The target is RNA 2',3'-cyclic phosphodiesterase from Aquifex aeolicus.

Target sequence: MKVVRAFVGFFTSKSINEVAERIKKEVDLKIMGKWVEPQNVHMTLQFLGDITEAQAIEVIKNLQEISKKNIPFRIKYKGLGVFPDVKRPRVLWIGVSEGANKLTNLAKEVARLNAKKGIIPKNSKNFVPHVTICRIKSYDRKTLNELLRKYRTVEFGEDEVNKIALISSTLTSVGPIYTVVEEFYLGG

Starting nanobody, numbered sequentially along the chain: QVQLVESGGGMVQPGGSLRLSCAASGFNFSYYDMSWVRRAPGKGPEWVSTIQPSGQYTNYADSVKGRFTISRDNAKNTLYLQMNSLKPEDTALYYCARDMAVYGWGAQFDHWGQGTQVTVSS

Here is the predicted structure of the unmutated complex.
Amino acid sequence: MKVVRAFVGFFTSKSINEVAERIKKEVDLKIMGKWVEPQNVHMTLQFLGDITEAQAIEVIKNLQEISKKNIPFRIKYKGLGVFPDVKRPRVLWIGVSEGANKLTNLAKEVARLNAKKGIIPKNSKNFVPHVTICRIKSYDRKTLNELLRKYRTVEFGEDEVNKIALISSTLTSVGPIYTVVEEFYLGG
Amino acid sequence: QVQLVESGGGMVQPGGSLRLSCAASGFNFSYYDMSWVRRAPGKGPEWVSTIQPSGQYTNYADSVKGRFTISRDNAKNTLYLQMNSLKPEDTALYYCARDMAVYGWGAQFDHWGQGTQVTVSS
């Protein structure tokens, strides 16, 4: 049975797509890793992992239902953070200020519907709205701490969340390739 | 259907060594960060080490740096932890975990094994 690695989400607008390149240049090799290219910058609402074609069909049906029940909304991108924490940072990301609660509610609805078919049966942890800009491989701790402090209150831009998609990913030697499997416009 | 099964625990004297293994199935092992987490008696979980998909990038808790080595064999879907210079403080139940931190999903670890007991005493 063939599986595909997938997530539910959307690609960001040009307002923040080049932030990763700007910050990469600013830190000048003091934070090294896989910096996200502009065309790959996205918001994940739910990571699905490896799903079968049958599961993908069910996710698509659920996304269509969700899109009809939700209207577009604005989000504002603000601040930098890391996962899992500042002592062992592995992901550098852009946060969300305005619209974070609406994103969280949308992500919860996606997870609730997909749980009915056993796609993510045990996920009960909190969603943190974020846009990944670097998968960190090595870093200078002083540089990272200064970066997080410098950008804590900086607004990077905004987006209108007006669609949601099932997106598949394929890992290659030069990075991930993302393919939109199906997308739906909000507008209930 | 994600399954993680740890093995290789046991009793060892201070200064000794053990090698833990974790057999993974039900998912594409080579795509995920993997972690070891331990739980000492009466304490909460403590992150020990993480290894990225390629096997080339590793990170360790300060308490185990220089003594423990995490590795993986993607062809065998197996995660390892080589533990050298063991101390009584390393006594714990050791869990293999699939690490989801890079995906920003709320929980850092979404699947855990049953754990394997390591006891360090004279």

All structures and changes in binding described here are predicted, not measured.

Trial 1 makes N59H in CDR2, which is expected to help greatly. The starting nanobody has no reliable placement on the target, whereas H59 rests against target R90 and hydrogen bonds to the backbone of target I136. The flat, polar ring may combine these roles better than the smaller amide. This variant becomes the parent, the design on which the next replacement is made.

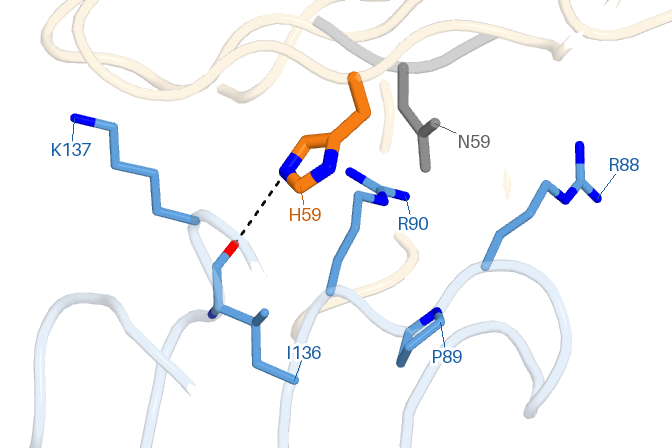
N59H near target R90 and I136, with the old side chain gray, the new one orange and target residues blue. Dashes in these pictures mark polar contacts in a single prediction; the discussion ignores those that don't recur across predictions.

Trial 2, A107H in CDR3, is expected to hurt badly. Binder A107 has no steady target contact, and with histidine the nanobody can no longer be placed with confidence. The contacts do not explain why, and the parent stays.

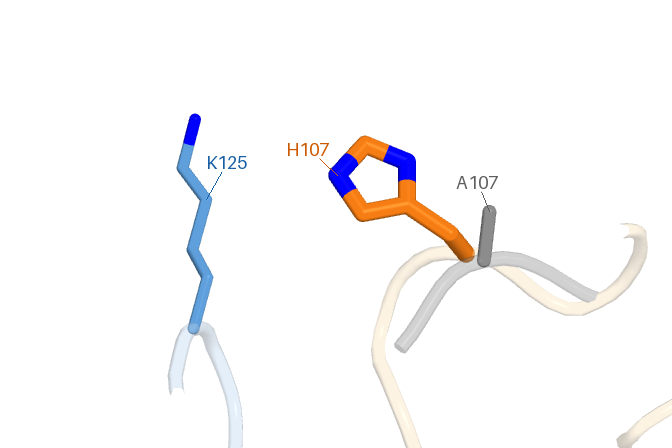
A107H, shown with target K125.

In trial 3, R98W in CDR3 is expected to hurt severely. Binder R98 makes no lasting contact with the target, yet tryptophan leaves the binding arrangement uncertain. The arginine may support the loop from its base, and it is retained.

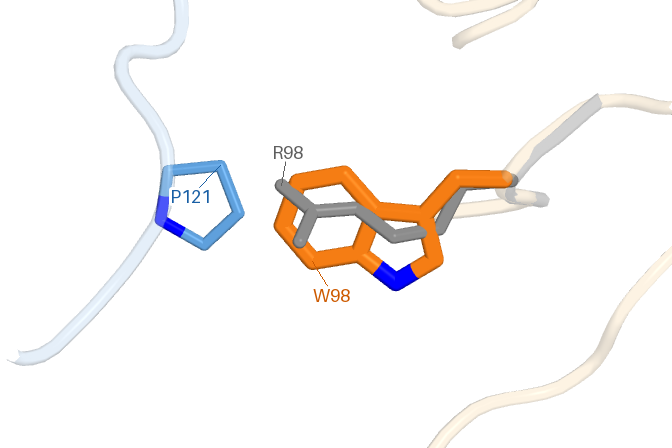
R98W with target P121, the old binder overlaid on the new pose.

Trial 4 tries A107Y in CDR3, and this is expected to help. Tyrosine reaches target N123, which alanine does not, although binder Y57 loses a hydrogen bond to the target K34 backbone and binder W105 loses contact with target A111. Given the histidine result, the benefit may depend on tyrosine's particular reach and shape. A107Y is carried forward.

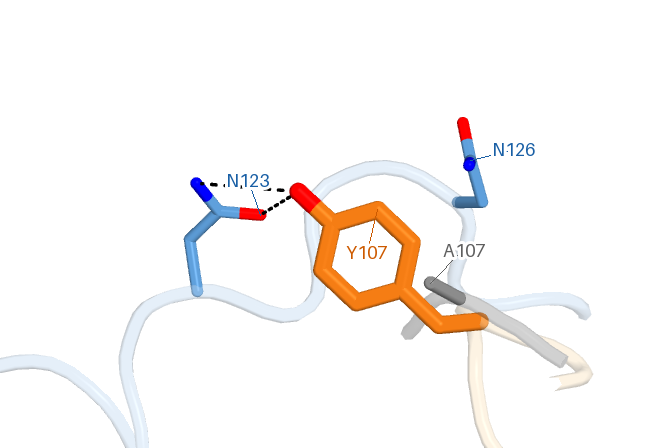
A107Y beside target N123 and N126.

Q56E in CDR2, trial 5, is expected to help a great deal. Neither side chain holds a steady contact in this comparison. Elsewhere, binder N28 and Y31 gain backbone hydrogen bonds to target D50 and R5, and Y31 meets target V4, while binder V102 and Q108 stop packing against target R135 and P84. Negative charge may suit this basic site, though no direct contact accounts for the gain. E56 joins the parent.

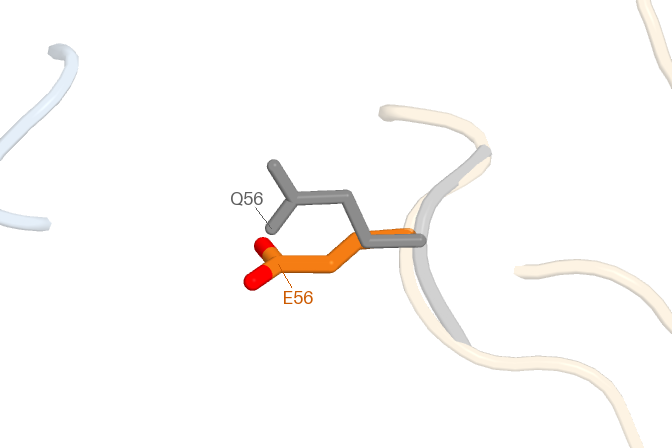
Q56E, with the old binder overlaid on the new pose and no target residue near enough to draw.

Trial 6 introduces W105M in CDR3, which is expected to hurt considerably. In the parent, W105 lies against target A107, K108, A111 and F127 and hydrogen bonds to the target L45 backbone. Methionine keeps F127, touches target Q46 and bonds through its backbone to target S124, but loses the helix contacts and the L45 bond. The indole's breadth and NH probably both matter, and tryptophan stays.

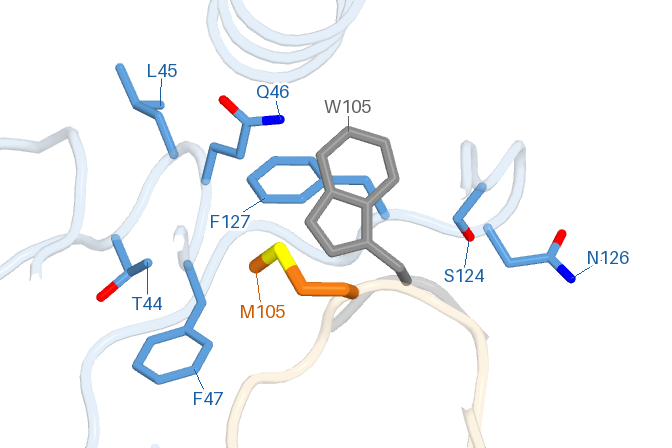
W105M among target L45, Q46, S124 and F127.

For trial 7, the CDR3 replacement Y103M is expected to hurt greatly. Both side chains contact target F47, but the backbone hydrogen bonds from binder N28 and Y31 to target D50 and R5 disappear as CDR1 rearranges its contacts. An aromatic ring against F47 may seat the nanobody better than a flexible chain. The parent is unchanged.

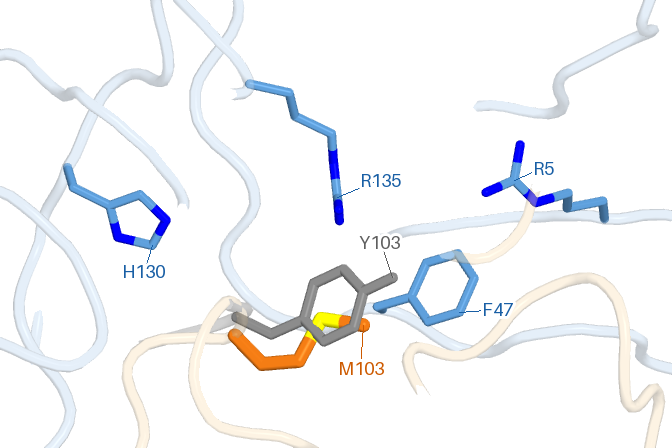
Y103M with target R5, F47, H130 and R135.

Trial 8 is G104L in CDR3, expected to hurt sharply. Binder G104 makes a backbone-to-backbone hydrogen bond with target V128. Leucine instead leans on target K122 and S124, and the nanobody shifts, losing CDR1 contacts with target V4 and D50. A side chain seems to obstruct the close backbone approach, and the replacement is dropped.

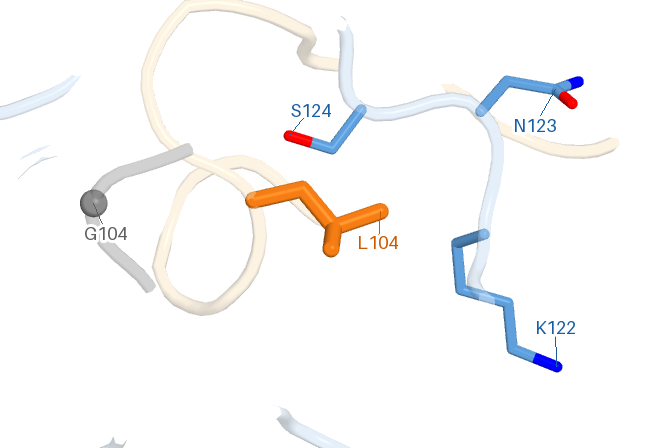
G104L with target K122, N123 and S124, the old binder overlaid on the new pose.

In trial 9, Y32R in CDR1 is expected to hurt badly. Binder Y32 covers target F47, G49 and D50 and hydrogen bonds to both the backbone and side chain of D50. With arginine, no dependable pose emerges. A charge complementary to D50 apparently cannot substitute for the ring and hydroxyl, so the parent keeps Y32.

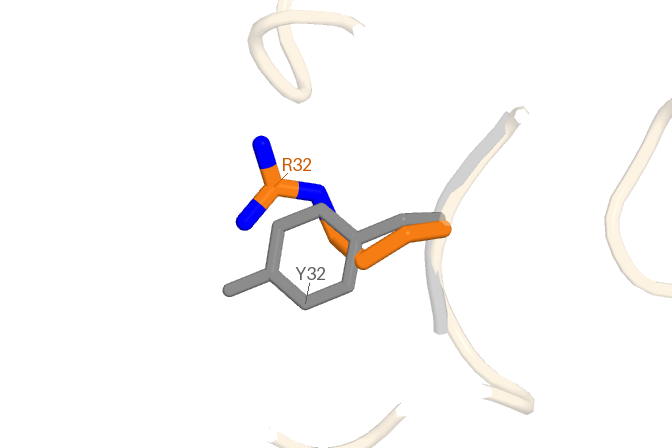
Y32R, with the old binder overlaid on the new pose and no target residue within drawing range.

Trial 10 combines Q52D+F109Y, in CDR2 and CDR3, and the pair is expected to help slightly. Binder position 52 only grazes target R135 before and after. Y109 brushes target R88, where F109 has no steady contact, and binder Y107 adds packing against target S124. Extra negative charge near an arginine may contribute, but neither replacement can be credited alone. Both enter the parent.

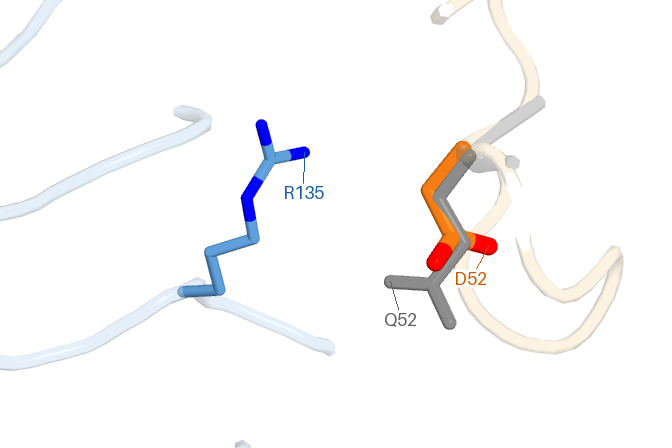
Q52D beside target R135.

T50M in CDR2, trial 11, is expected to hurt severely. Threonine and methionine both pack against target R90, but with methionine CDR1 gives up contacts with target V4, G49 and D50 and gains one with target L171. The longer side chain may disturb how the nanobody sits. Binder T50 is retained.

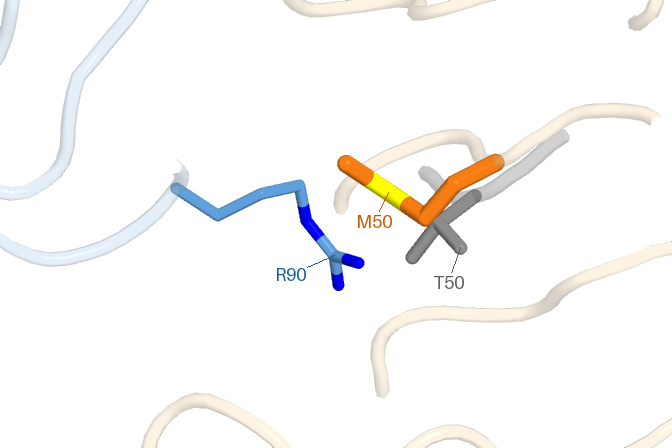
T50M beside target R90.

Trial 12 pairs D52Q+G104F, in CDR2 and CDR3, which together are expected to hurt greatly. Binder Q52 only skims target K34 and R135. F104 lacks glycine's bond to target V128 and makes glancing contacts with target F47, F83, K122 and N123. The leucine result casts suspicion on position 104, but this trial does not separate the replacements. Neither is kept.

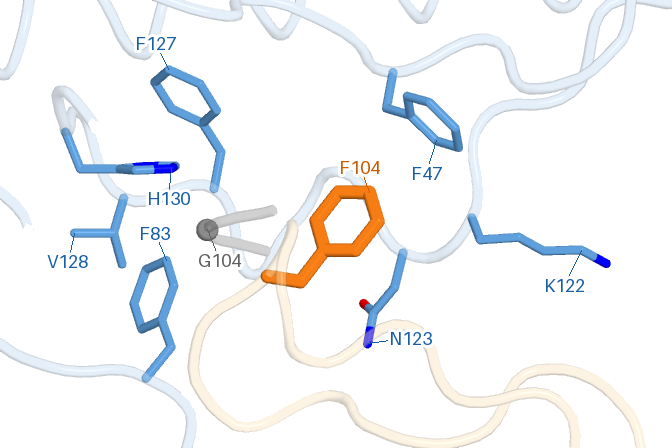
G104F among target F47, F83, K122, N123 and V128.

Trial 13 makes G104D in CDR3, and it is expected to hurt a great deal. Aspartate lies against target F47 in a different binding pose, without the bond to target V128. Aliphatic, aromatic and acidic side chains all lose that bond, suggesting a need for glycine's small size or backbone freedom. The parent stands.

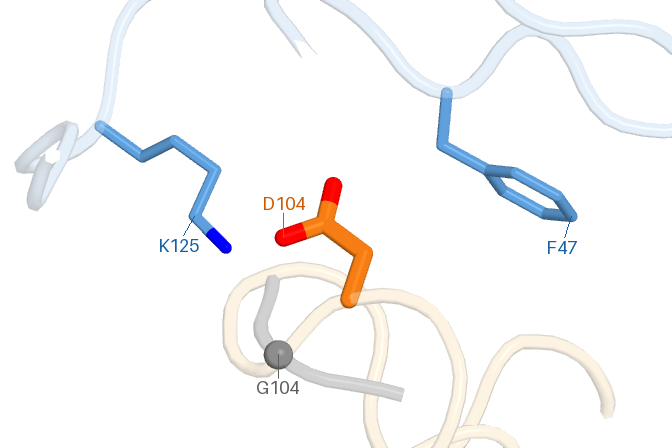
G104D with target F47 and K125, the old binder overlaid on the new pose.

In trial 14, the CDR3 replacement D99Y is expected to hurt sharply. Binder D99 forms a salt bridge with target R90, while the tyrosine variant has no trustworthy placement. Loss of the charge pair, added bulk or both could be responsible. D99 stays.

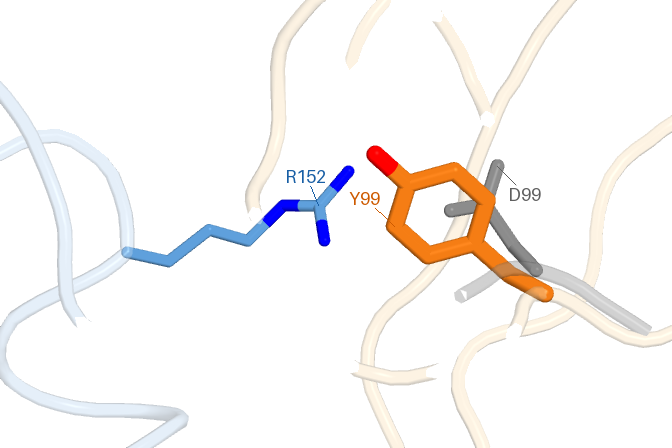
D99Y with target R152, the old binder overlaid on the new pose.

Trial 15, H59L in CDR2, is expected to hurt badly. Histidine's packing against target R90 and bond to the target I136 backbone give way to a leucine contact with target Y139. The nanobody shifts, gaining salt bridges to target K137 and R141 but losing CDR1 contacts with target V4 and D50. Together with the asparagine in the starting design, this suggests that the position needs both a ring and hydrogen bonding. H59 is retained.

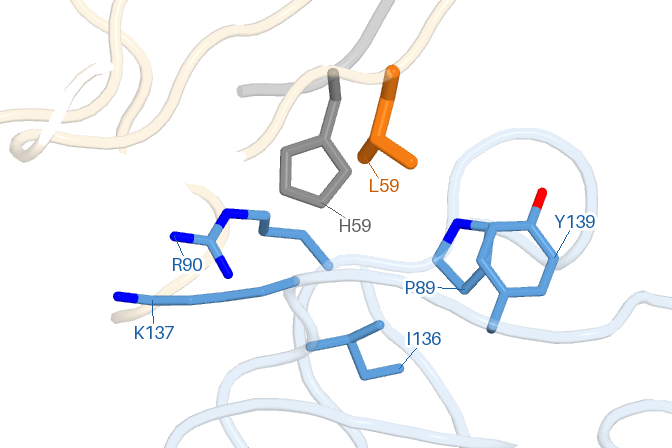
H59L near target R90, I136, K137 and Y139.

The best design overall is the trial 10 variant, carrying Q52D+Q56E+N59H+A107Y+F109Y. It has a confidently modelled interface and is predicted to bind far better than the start.

Final sequence: QVQLVESGGGMVQPGGSLRLSCAASGFNFSYYDMSWVRRAPGKGPEWVSTIDPSGEYTHYADSVKGRFTISRDNAKNTLYLQMNSLKPEDTALYYCARDMAVYGWGYQYDHWGQGTQVTVSS

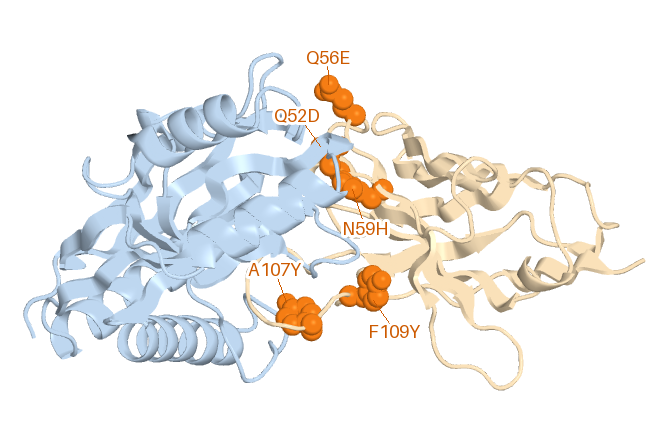
The whole final complex, with the target pale blue, the binder pale orange and side chains that differ from the start as orange spheres.

The predictions favor acidic side chains facing the target's basic residues. In the final model, binder D33 pairs with target R90 and R135, binder D99 with target R90, and binder E56 with target K137. Around target R90, they favor histidine at binder position 59 and a compact threonine at 50, while binder Y57 lies across the neighboring target strands.

Elsewhere they favor aromatic residues: binder Y32 and Y103 against target F47, binder W105 against the target helix bearing A107, K108 and A111, and binder Y107 against target N123 and S124. Glycine is preferred at binder position 104, where the backbone meets target V128.

They weigh against adding a side chain at binder position 104, using methionine at 50, 103 or 105, and placing arginine at 32, leucine at 59, histidine at 107 or a bulky aromatic at 98 or 99. Several unfavorable variants keep a local contact while disturbing CDR1 near target V4 and D50, so the predictions appear to favor replacements that leave the whole nanobody seated.